# Mutants of a minibinder against a YbjN domain-containing protein

The starting design is a 78-residue helical minibinder that sits mainly against the strands of its target, a YbjN domain-containing protein from Alphaproteobacteria.

Target sequence: MFNKVLLGAAIGIFTICSAQAQSIDAVTGDQLETVLSAAGLSPTMLEDSATGAPVASGQAGEFGFFVRAMSCSGSPAACENLMFFANFELGRAATTNDLRVVNQFNDSQVFGRAYVLEQQNQVGVDYVIELGGGVSQEHLAQNISRWADVISAFVAKFQEGYSAS

Starting binder sequence: GEYFGNSKEIDETYEELKAMVDYVDENVKDPEEKKEYLKEVLKEVGSVLDWQMQEGRGSFKQIKLYVKLVKRLKELIA

This is the structural model for those sequences.
């Protein structure tokens, strides 16, 4: 019997047990960049002029968007909430039909909040991810990927609203 | 929060603020005086950007212009 064989088996067993999902209750700017990149959203990290809170731009297919981190503390700032938004120019004054189409999106969709910005002649959609209380890394990644679906669904619904008139 | 106008007014404000930066950068020779003026412009640009981000106001292109102007101002002040 060779002692080397027994030692190798014991070491191998001991190293297998360490994989655990981590609970995430806040993200820093670097962590935000990482999760946006992993979702294929091509982030560019920005600087918030007032608070130092993480802000990013990204691309979901051909659609540009922003994300603002909120409820931040510590150094580096770690933030409990993410607000994604994308706004689109109407190129005209907002109308009652724009409000109707936005309401149809909100009635037909579970994720995302659509709106008309009358003073800006814009329409848009936003989405909030809350981390407080903790989420898995997989949960966060799935919710970030859902934002790409939300923005695409909004654009499609808004365009259909005018085609169906 | 503050309100900084409709989409056209936001674009016009950007052009005015950028023109102020260009003027100060080209024409104010005293380094400390230049920084003081640019810090005031940075406060104005930053206020619009903060409003855009907090309220979710502005198109992608509009916000990117303000972000670029903040970056330029901070580089000139540094």
């Amino acid at each position: 019997m060779f002692n080397k064989v027994l030692l190798g088996a014991a070491i191998g067993i001991f190293t297998i047990c360490s994989a655990q999902a981590q609970s995430i209750d806040a993200v820093t700017g670097d962590q935000l960049e990482t999760v946006l990149s992993a979702a294929g959203l091509s982030p560019t990290m920005l600087e918030d002029s007032a608070t130092g809170a993480p802000v990013a731009s990204g691309q979901a297919g051909e659609f540009g968007f922003f994300v603002r981190a909120m409820s931040c503390s510590g150094s580096p700032a770690a933030c409990e909430n993410l607000m994604f938004f994308a706004n689109f120019e109407l190129g005209r004054a907002a109308t009652t039909n724009d409000l109707r189409v936005v309401n149809q999106f909100n009635d037909s969709q579970v994720f995302g909040r659509a709106y008309v910005l009358e003073q800006q002649n814009q329409v848009g959609v936003d989405y909030v991810i809350e981390l407080g209380g903790g989420v898995s890394q997989e949960h966060l990644a799935q919710n970030i990927s859902r934002w790409a679906d939300v923005i695409s669904a909004f654009v499609a619904k808004f365009q259909e609203g005018y085609s169906a008139s | 929060g503050e309100y900084f106008g409709n989409s056209k007014e936001i674009d016009e404000t950007y052009e005015e603020l950028k023109a102020m930066v260009d003027y100060v950068d080209e024409n104010v020779k005293d380094p400390e005086e230049k920084k003081e003026y640019l810090k005031e412009v940075l406060k104005e640009v930053g206020s619009v950007l903060d409003w855009q981000m907090q309220e979710g106001r502005g198109s992608f292109k509009q916000i990117k212009l303000y972000v670029k102007l903040v970056k330029r101002l901070k580089e000139l002040i540094a």

The binder's second and third helices lie across target Val55, Phe66 and Phe85, while the loop connecting them hydrogen bonds to target Asn87, Glu89 and Gln122. Every structure and binding effect described here is computed rather than measured. Each mutant is made from, and compared with, the parent sequence, meaning the best binder so far.

## Leucine in place of Asp50, isoleucine in place of Gln52

Problem: In helix 2, Asp50 hydrogen bonds to target Ser49 and touches target Ala50, near the like-charged target Asp48. Gln52 grazes target Phe85. Do these mutations weaken the interaction?

Solution: Yes, the predicted interaction weakens greatly, and no reliable pose emerges. Losing the hydrogen bond may contribute, but the two mutations' effects cannot be separated.

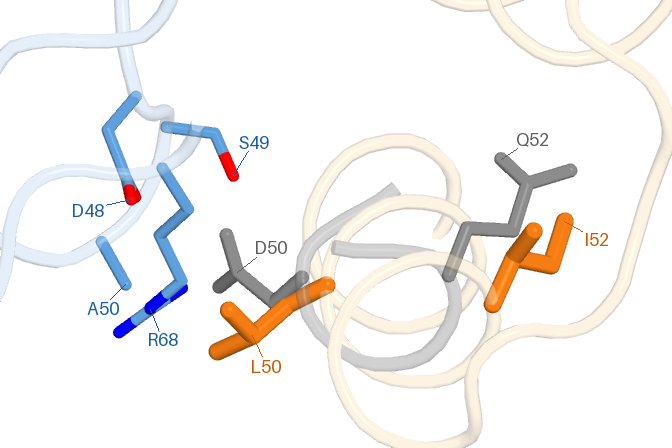
Leucine and isoleucine in place of Asp50 and Gln52, overlaid on the parent's pose, with old side chains gray, new ones orange, and target Asp48, Ser49, Ala50 and Arg68 blue. Only one of the repeated predictions is pictured each time, with dashes for its possible hydrogen bonds; the text goes by what most predictions agree on, which may be fewer bonds.

## Tyrosine in place of Phe60

Problem: Phe60, in helix 3, rests against target Ser57, Gly64, Phe65 and Phe66. Is the tyrosine mutant a stronger binder?

Solution: Yes, it is predicted to be stronger and becomes the parent sequence. The ring still covers target residues 64 to 66, and a new hydrogen bond to target Gln59 probably explains the gain.

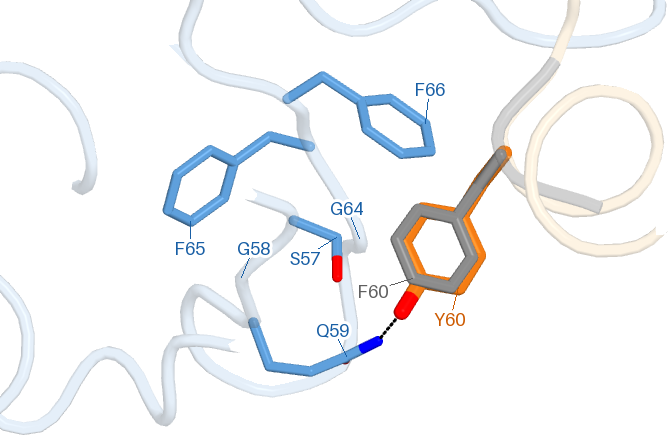
Tyrosine in place of Phe60, with target Ser57, Gln59, Phe65 and Phe66.

## Leucine in place of Ile63

Problem: Ile63, in helix 3, lies against target Phe66 and Phe85. Would the leucine mutant bind more weakly than the parent sequence, or more strongly?

Solution: Far more weakly, by prediction, and it cannot be placed with confidence. The side chains are equally large and both hydrophobic, so the fit against these rings may depend on where the chain branches.

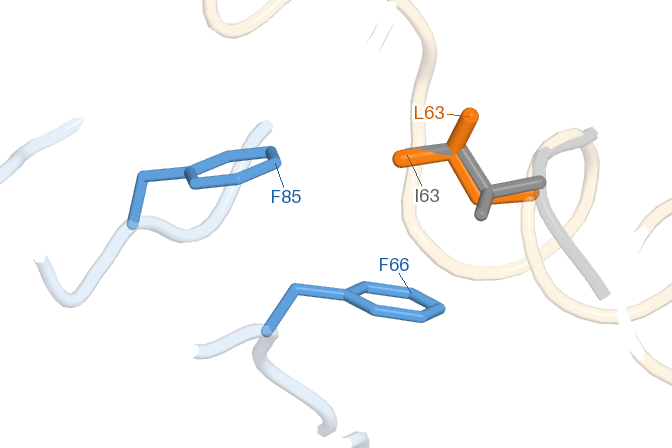
Leucine in place of Ile63, with target Phe66 and Phe85.

## Serine in place of Arg57

Problem: Arg57, in the connecting loop, leans on target Leu117. Does serine weaken the interaction?

Solution: Yes, the computed loss is large, and the pose becomes uncertain. Serine is probably too short to cover the leucine as arginine's long stem can.

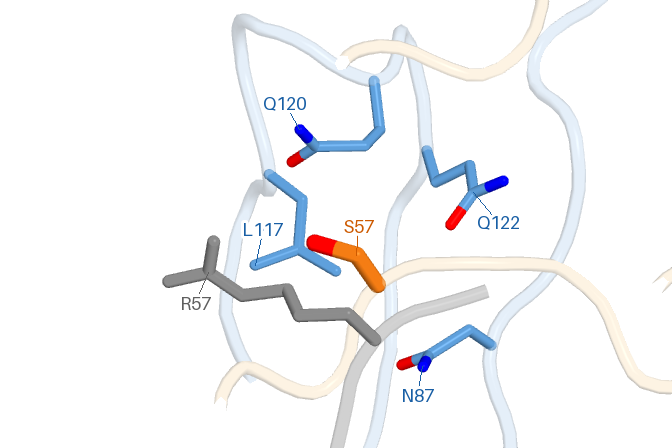
Serine in place of Arg57, overlaid on the parent's pose, with target Leu117, Gln120 and Gln122.

## Asparagine in place of Ser59

Problem: Ser59, in the same loop, touches and hydrogen bonds to target Glu89. Is the asparagine mutant a stronger binder?

Solution: No, it is predicted to be much weaker, with no dependable pose. Asparagine can also donate hydrogen bonds, but its larger amide may not fit where the hydroxyl does.

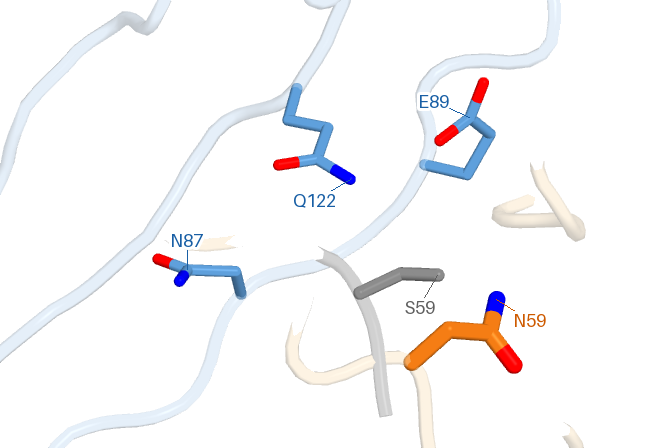
Asparagine in place of Ser59, with target Asn87, Glu89 and Gln122.

## Arginine in place of Gly56

Problem: Loop residue Gly56 hydrogen bonds through its backbone to target Asn87. Would the arginine mutant bind more weakly or more strongly?

Solution: More strongly, by prediction, and the mutation is carried forward. Arginine keeps the backbone bond, lies against target Met83, Phe85 and Tyr115, and forms a salt bridge with target Asp126. These additions apparently outweigh any repulsion from nearby target Arg113.

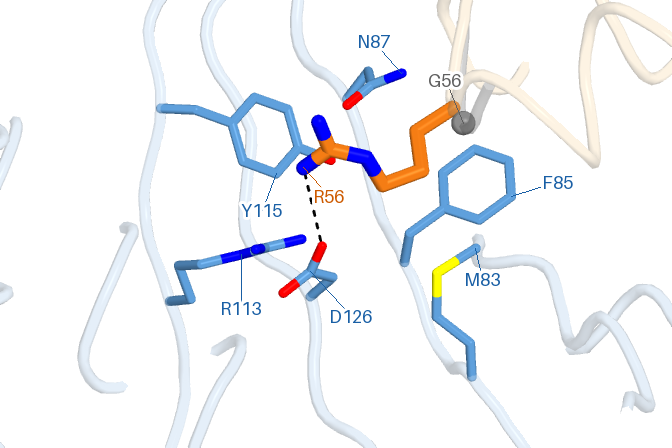
Arginine in place of Gly56, with target Met83, Phe85, Arg113, Tyr115 and Asp126.

## Asparagine in place of Phe4

Problem: Phe4, in the N-terminal loop, brushes target Gln119 and Gln120. Does asparagine weaken the interaction?

Solution: No, the modelled interaction is essentially unaffected, and the parent sequence stays. Asparagine still brushes target Gln119, and the ring seems to have contributed little.

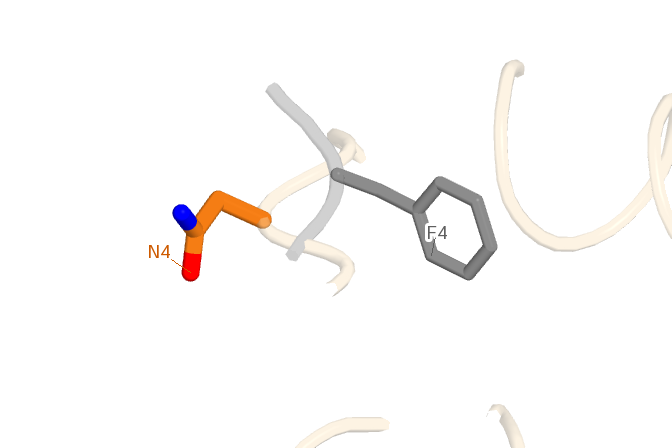
Asparagine in place of Phe4, with no target residue near enough to draw.

## Glycine in place of Lys71

Problem: Lys71, in helix 3, just reaches target Thr44. Is the glycine mutant a stronger binder?

Solution: No, it is expected to bind about as well and is not kept. Glycine makes no lasting target contact, suggesting that lysine's light touch is worth little.

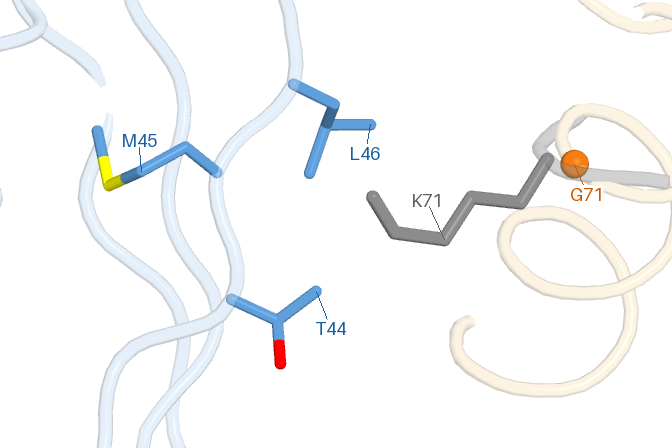
Glycine in place of Lys71, with target Thr44, Met45 and Leu46.

## Aspartate in place of Gln54, serine in place of Arg56

Problem: Gln54, in helix 2, hydrogen bonds to target Asp48 and rests on target Arg68. Arg56 spans target Met83, Phe85 and Tyr115 and pairs with target Asp126. Would this mutant bind more weakly or more strongly?

Solution: Far more weakly, by prediction. Asp54 gains a salt bridge with target Arg68 but brings negative charge near target Asp48. Ser56 keeps only the contact with target Phe85 and the backbone bond to target Asn87. Repulsion, the loss of arginine's reach, or both could be responsible.

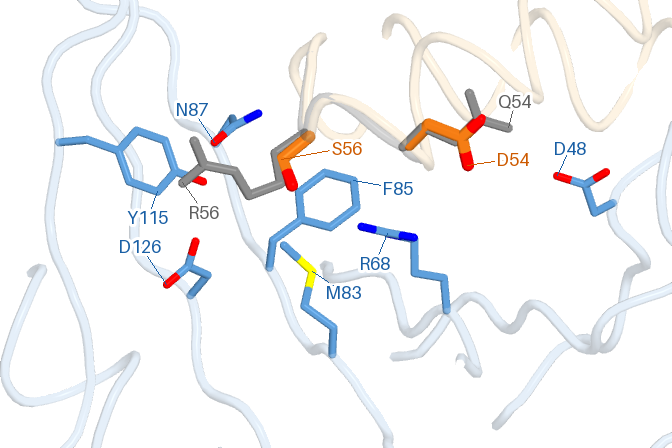
Aspartate and serine in place of Gln54 and Arg56, with target Asp48, Arg68, Phe85 and Asp126.

## Threonine in place of Ser47

Problem: Ser47, in helix 2, skims target Ser49. Does threonine weaken the interaction?

Solution: No, predicted binding is essentially unchanged, and serine stays. Threonine makes the same glancing contact, so its extra methyl group presumably finds little to engage.

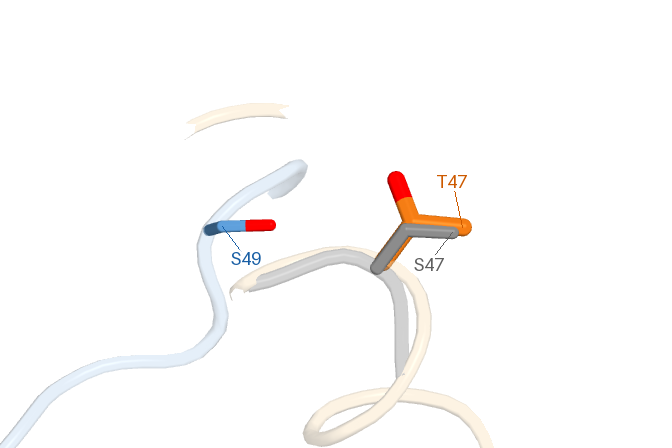
Threonine in place of Ser47, with target Ser49.

## Phenylalanine in place of Lys71

Problem: The parent sequence still has Lys71 in helix 3, lightly touching target Thr44. Is the phenylalanine mutant a stronger binder?

Solution: Yes, it is computed to be stronger and becomes the parent sequence. The ring settles against target Thr44, probably offering a broader, firmer surface than flexible lysine.

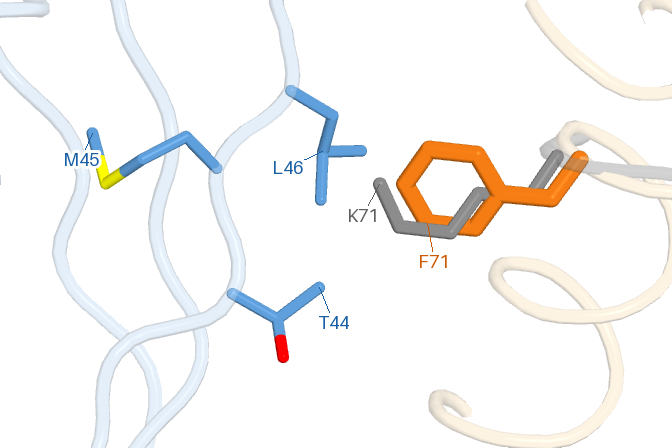
Phenylalanine in place of Lys71, with target Thr44, Met45 and Leu46.

## Leucine in place of Gly5, isoleucine in place of Met53

Problem: Gly5, in the N-terminal loop, grazes target Gln119 and Gln120. Met53, in helix 2, sits among target Val55, Phe66, Arg68 and Phe85. Would this mutant bind more weakly or more strongly?

Solution: More strongly, by prediction, and both mutations are kept. Leu5 makes a backbone hydrogen bond to target Gln120, and Ile53 retains methionine's partners. Backbone hydrogen bonds also appear from binder Gln54 to target Arg68 and from binder Gly58 to target Gln122. Less flexible residues may steady the interface, though neither mutation can be credited alone.

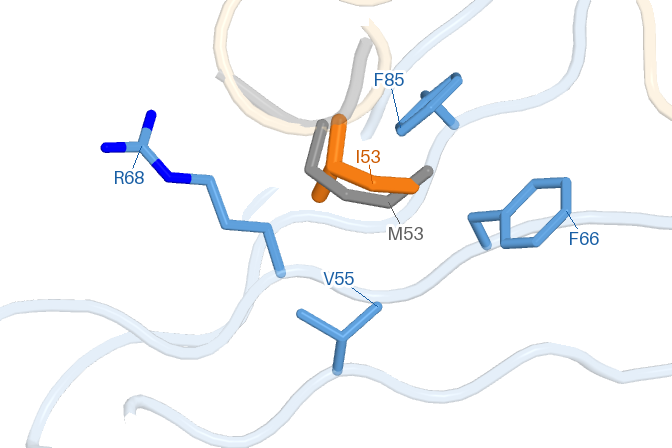
Isoleucine in place of Met53, with target Val55, Phe66, Arg68 and Phe85.

## Alanine in place of Gly58, histidine in place of Tyr60

Problem: The backbone of loop residue Gly58 bonds to target Asn87 and Gln122. Tyr60 hydrogen bonds to target Gln59 and covers target residues 64 to 66. Do these mutations weaken the interaction?

Solution: Yes, the predicted interaction weakens. His60 keeps the ring packing and gains a backbone bond with target Asn87, but loses the bond to target Gln59, while Ala58 loses its bond to target Gln122. Either loss could matter.

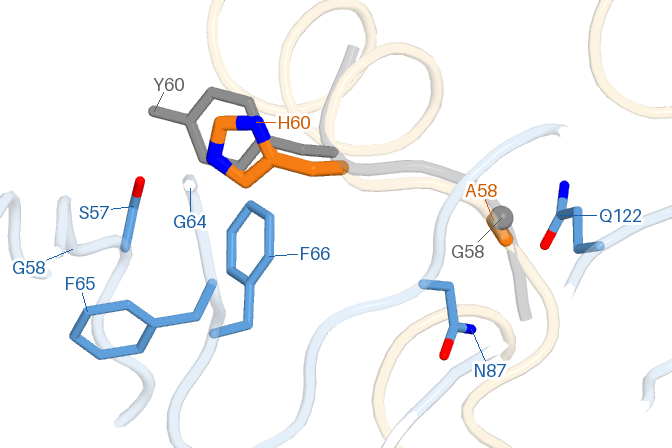
Alanine and histidine in place of Gly58 and Tyr60, with target Phe65, Phe66, Asn87 and Gln122.

## Threonine in place of Asp50, valine in place of Ile53

Problem: In helix 2, Asp50 hydrogen bonds to target Ser49 beside the like-charged target Asp48, and Ile53 touches target Val55, Phe66, Arg68 and Phe85. Is this mutant a stronger binder?

Solution: No, it is predicted to bind about as well, so the parent sequence stands. Thr50 hydrogen bonds to both target Asp48 and Ser49, while the shorter Val53 loses both phenylalanine contacts. A gain may offset a loss, or both mutations may be neutral.

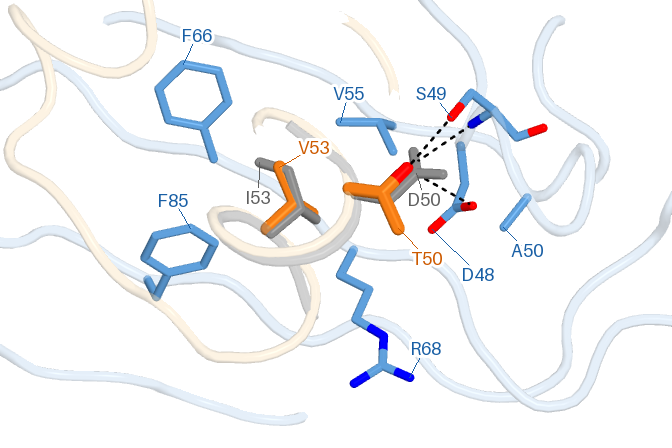
Threonine and valine in place of Asp50 and Ile53, with target Asp48, Ser49, Val55, Phe66 and Phe85.

## Lysine in place of Arg56, methionine in place of Lys64

Problem: Arg56 pairs with target Asp126 and lies on target Met83, Phe85 and Tyr115. Lys64, in helix 3, hydrogen bonds to target Ser57 and touches target Phe66. Would this mutant bind more weakly or more strongly?

Solution: Probably neither; predicted binding is roughly equal, and the mutations are not kept. Lys56 loses target Tyr115 but preserves the salt bridge and other packing. Met64 loses the hydrogen bond but still touches target Phe66. The retained contacts appear sufficient.

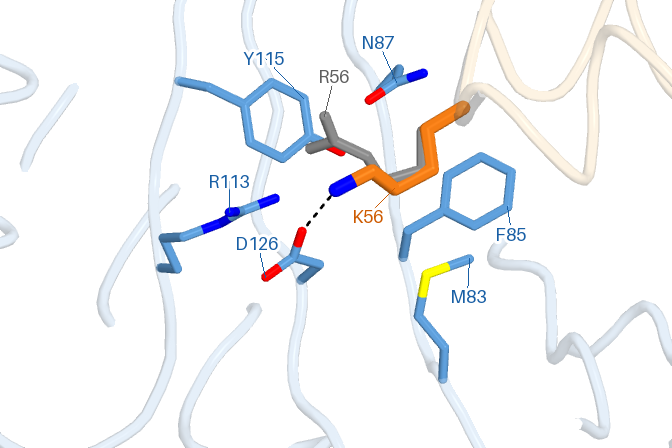
Lysine in place of Arg56, with target Met83, Phe85, Tyr115 and Asp126.

## The resulting design

The best design has leucine in place of Gly5, isoleucine in place of Met53, arginine in place of Gly56, tyrosine in place of Phe60 and phenylalanine in place of Lys71. It is predicted to bind far better than the starting design, with a confidently modelled interface.

Final binder sequence: GEYFLNSKEIDETYEELKAMVDYVDENVKDPEEKKEYLKEVLKEVGSVLDWQIQERRGSYKQIKLYVKLVFRLKELIA

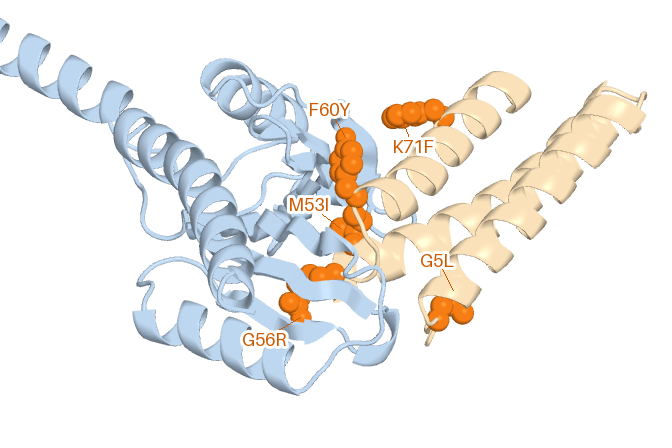
The whole final complex, with the target pale blue, the binder pale orange and the mutated side chains as orange spheres.

## What this target wants from a binder

The predictions favor a hydrophobic center, with isoleucines at binder positions 53 and 63 against target Phe66 and Phe85, although Ile53's benefit is seen only together with Leu5. Along helix 3, they favor tyrosine at 60, for packing plus a hydrogen bond, and phenylalanine at 71.

In the binder's connecting loop, they favor a long, positive side chain at 56 that reaches target Asp126, followed by Arg57, Gly58 and Ser59. A small hydrogen-bonding residue appears to suit binder position 50, while positions 4 and 47 tolerate the mutations tried.

The single mutations to avoid are serine at 57, asparagine at 59 and leucine at 63. The predictions also disfavor Leu50 with Ile52, Asp54 with Ser56, and Ala58 with His60, each tested only as a pair.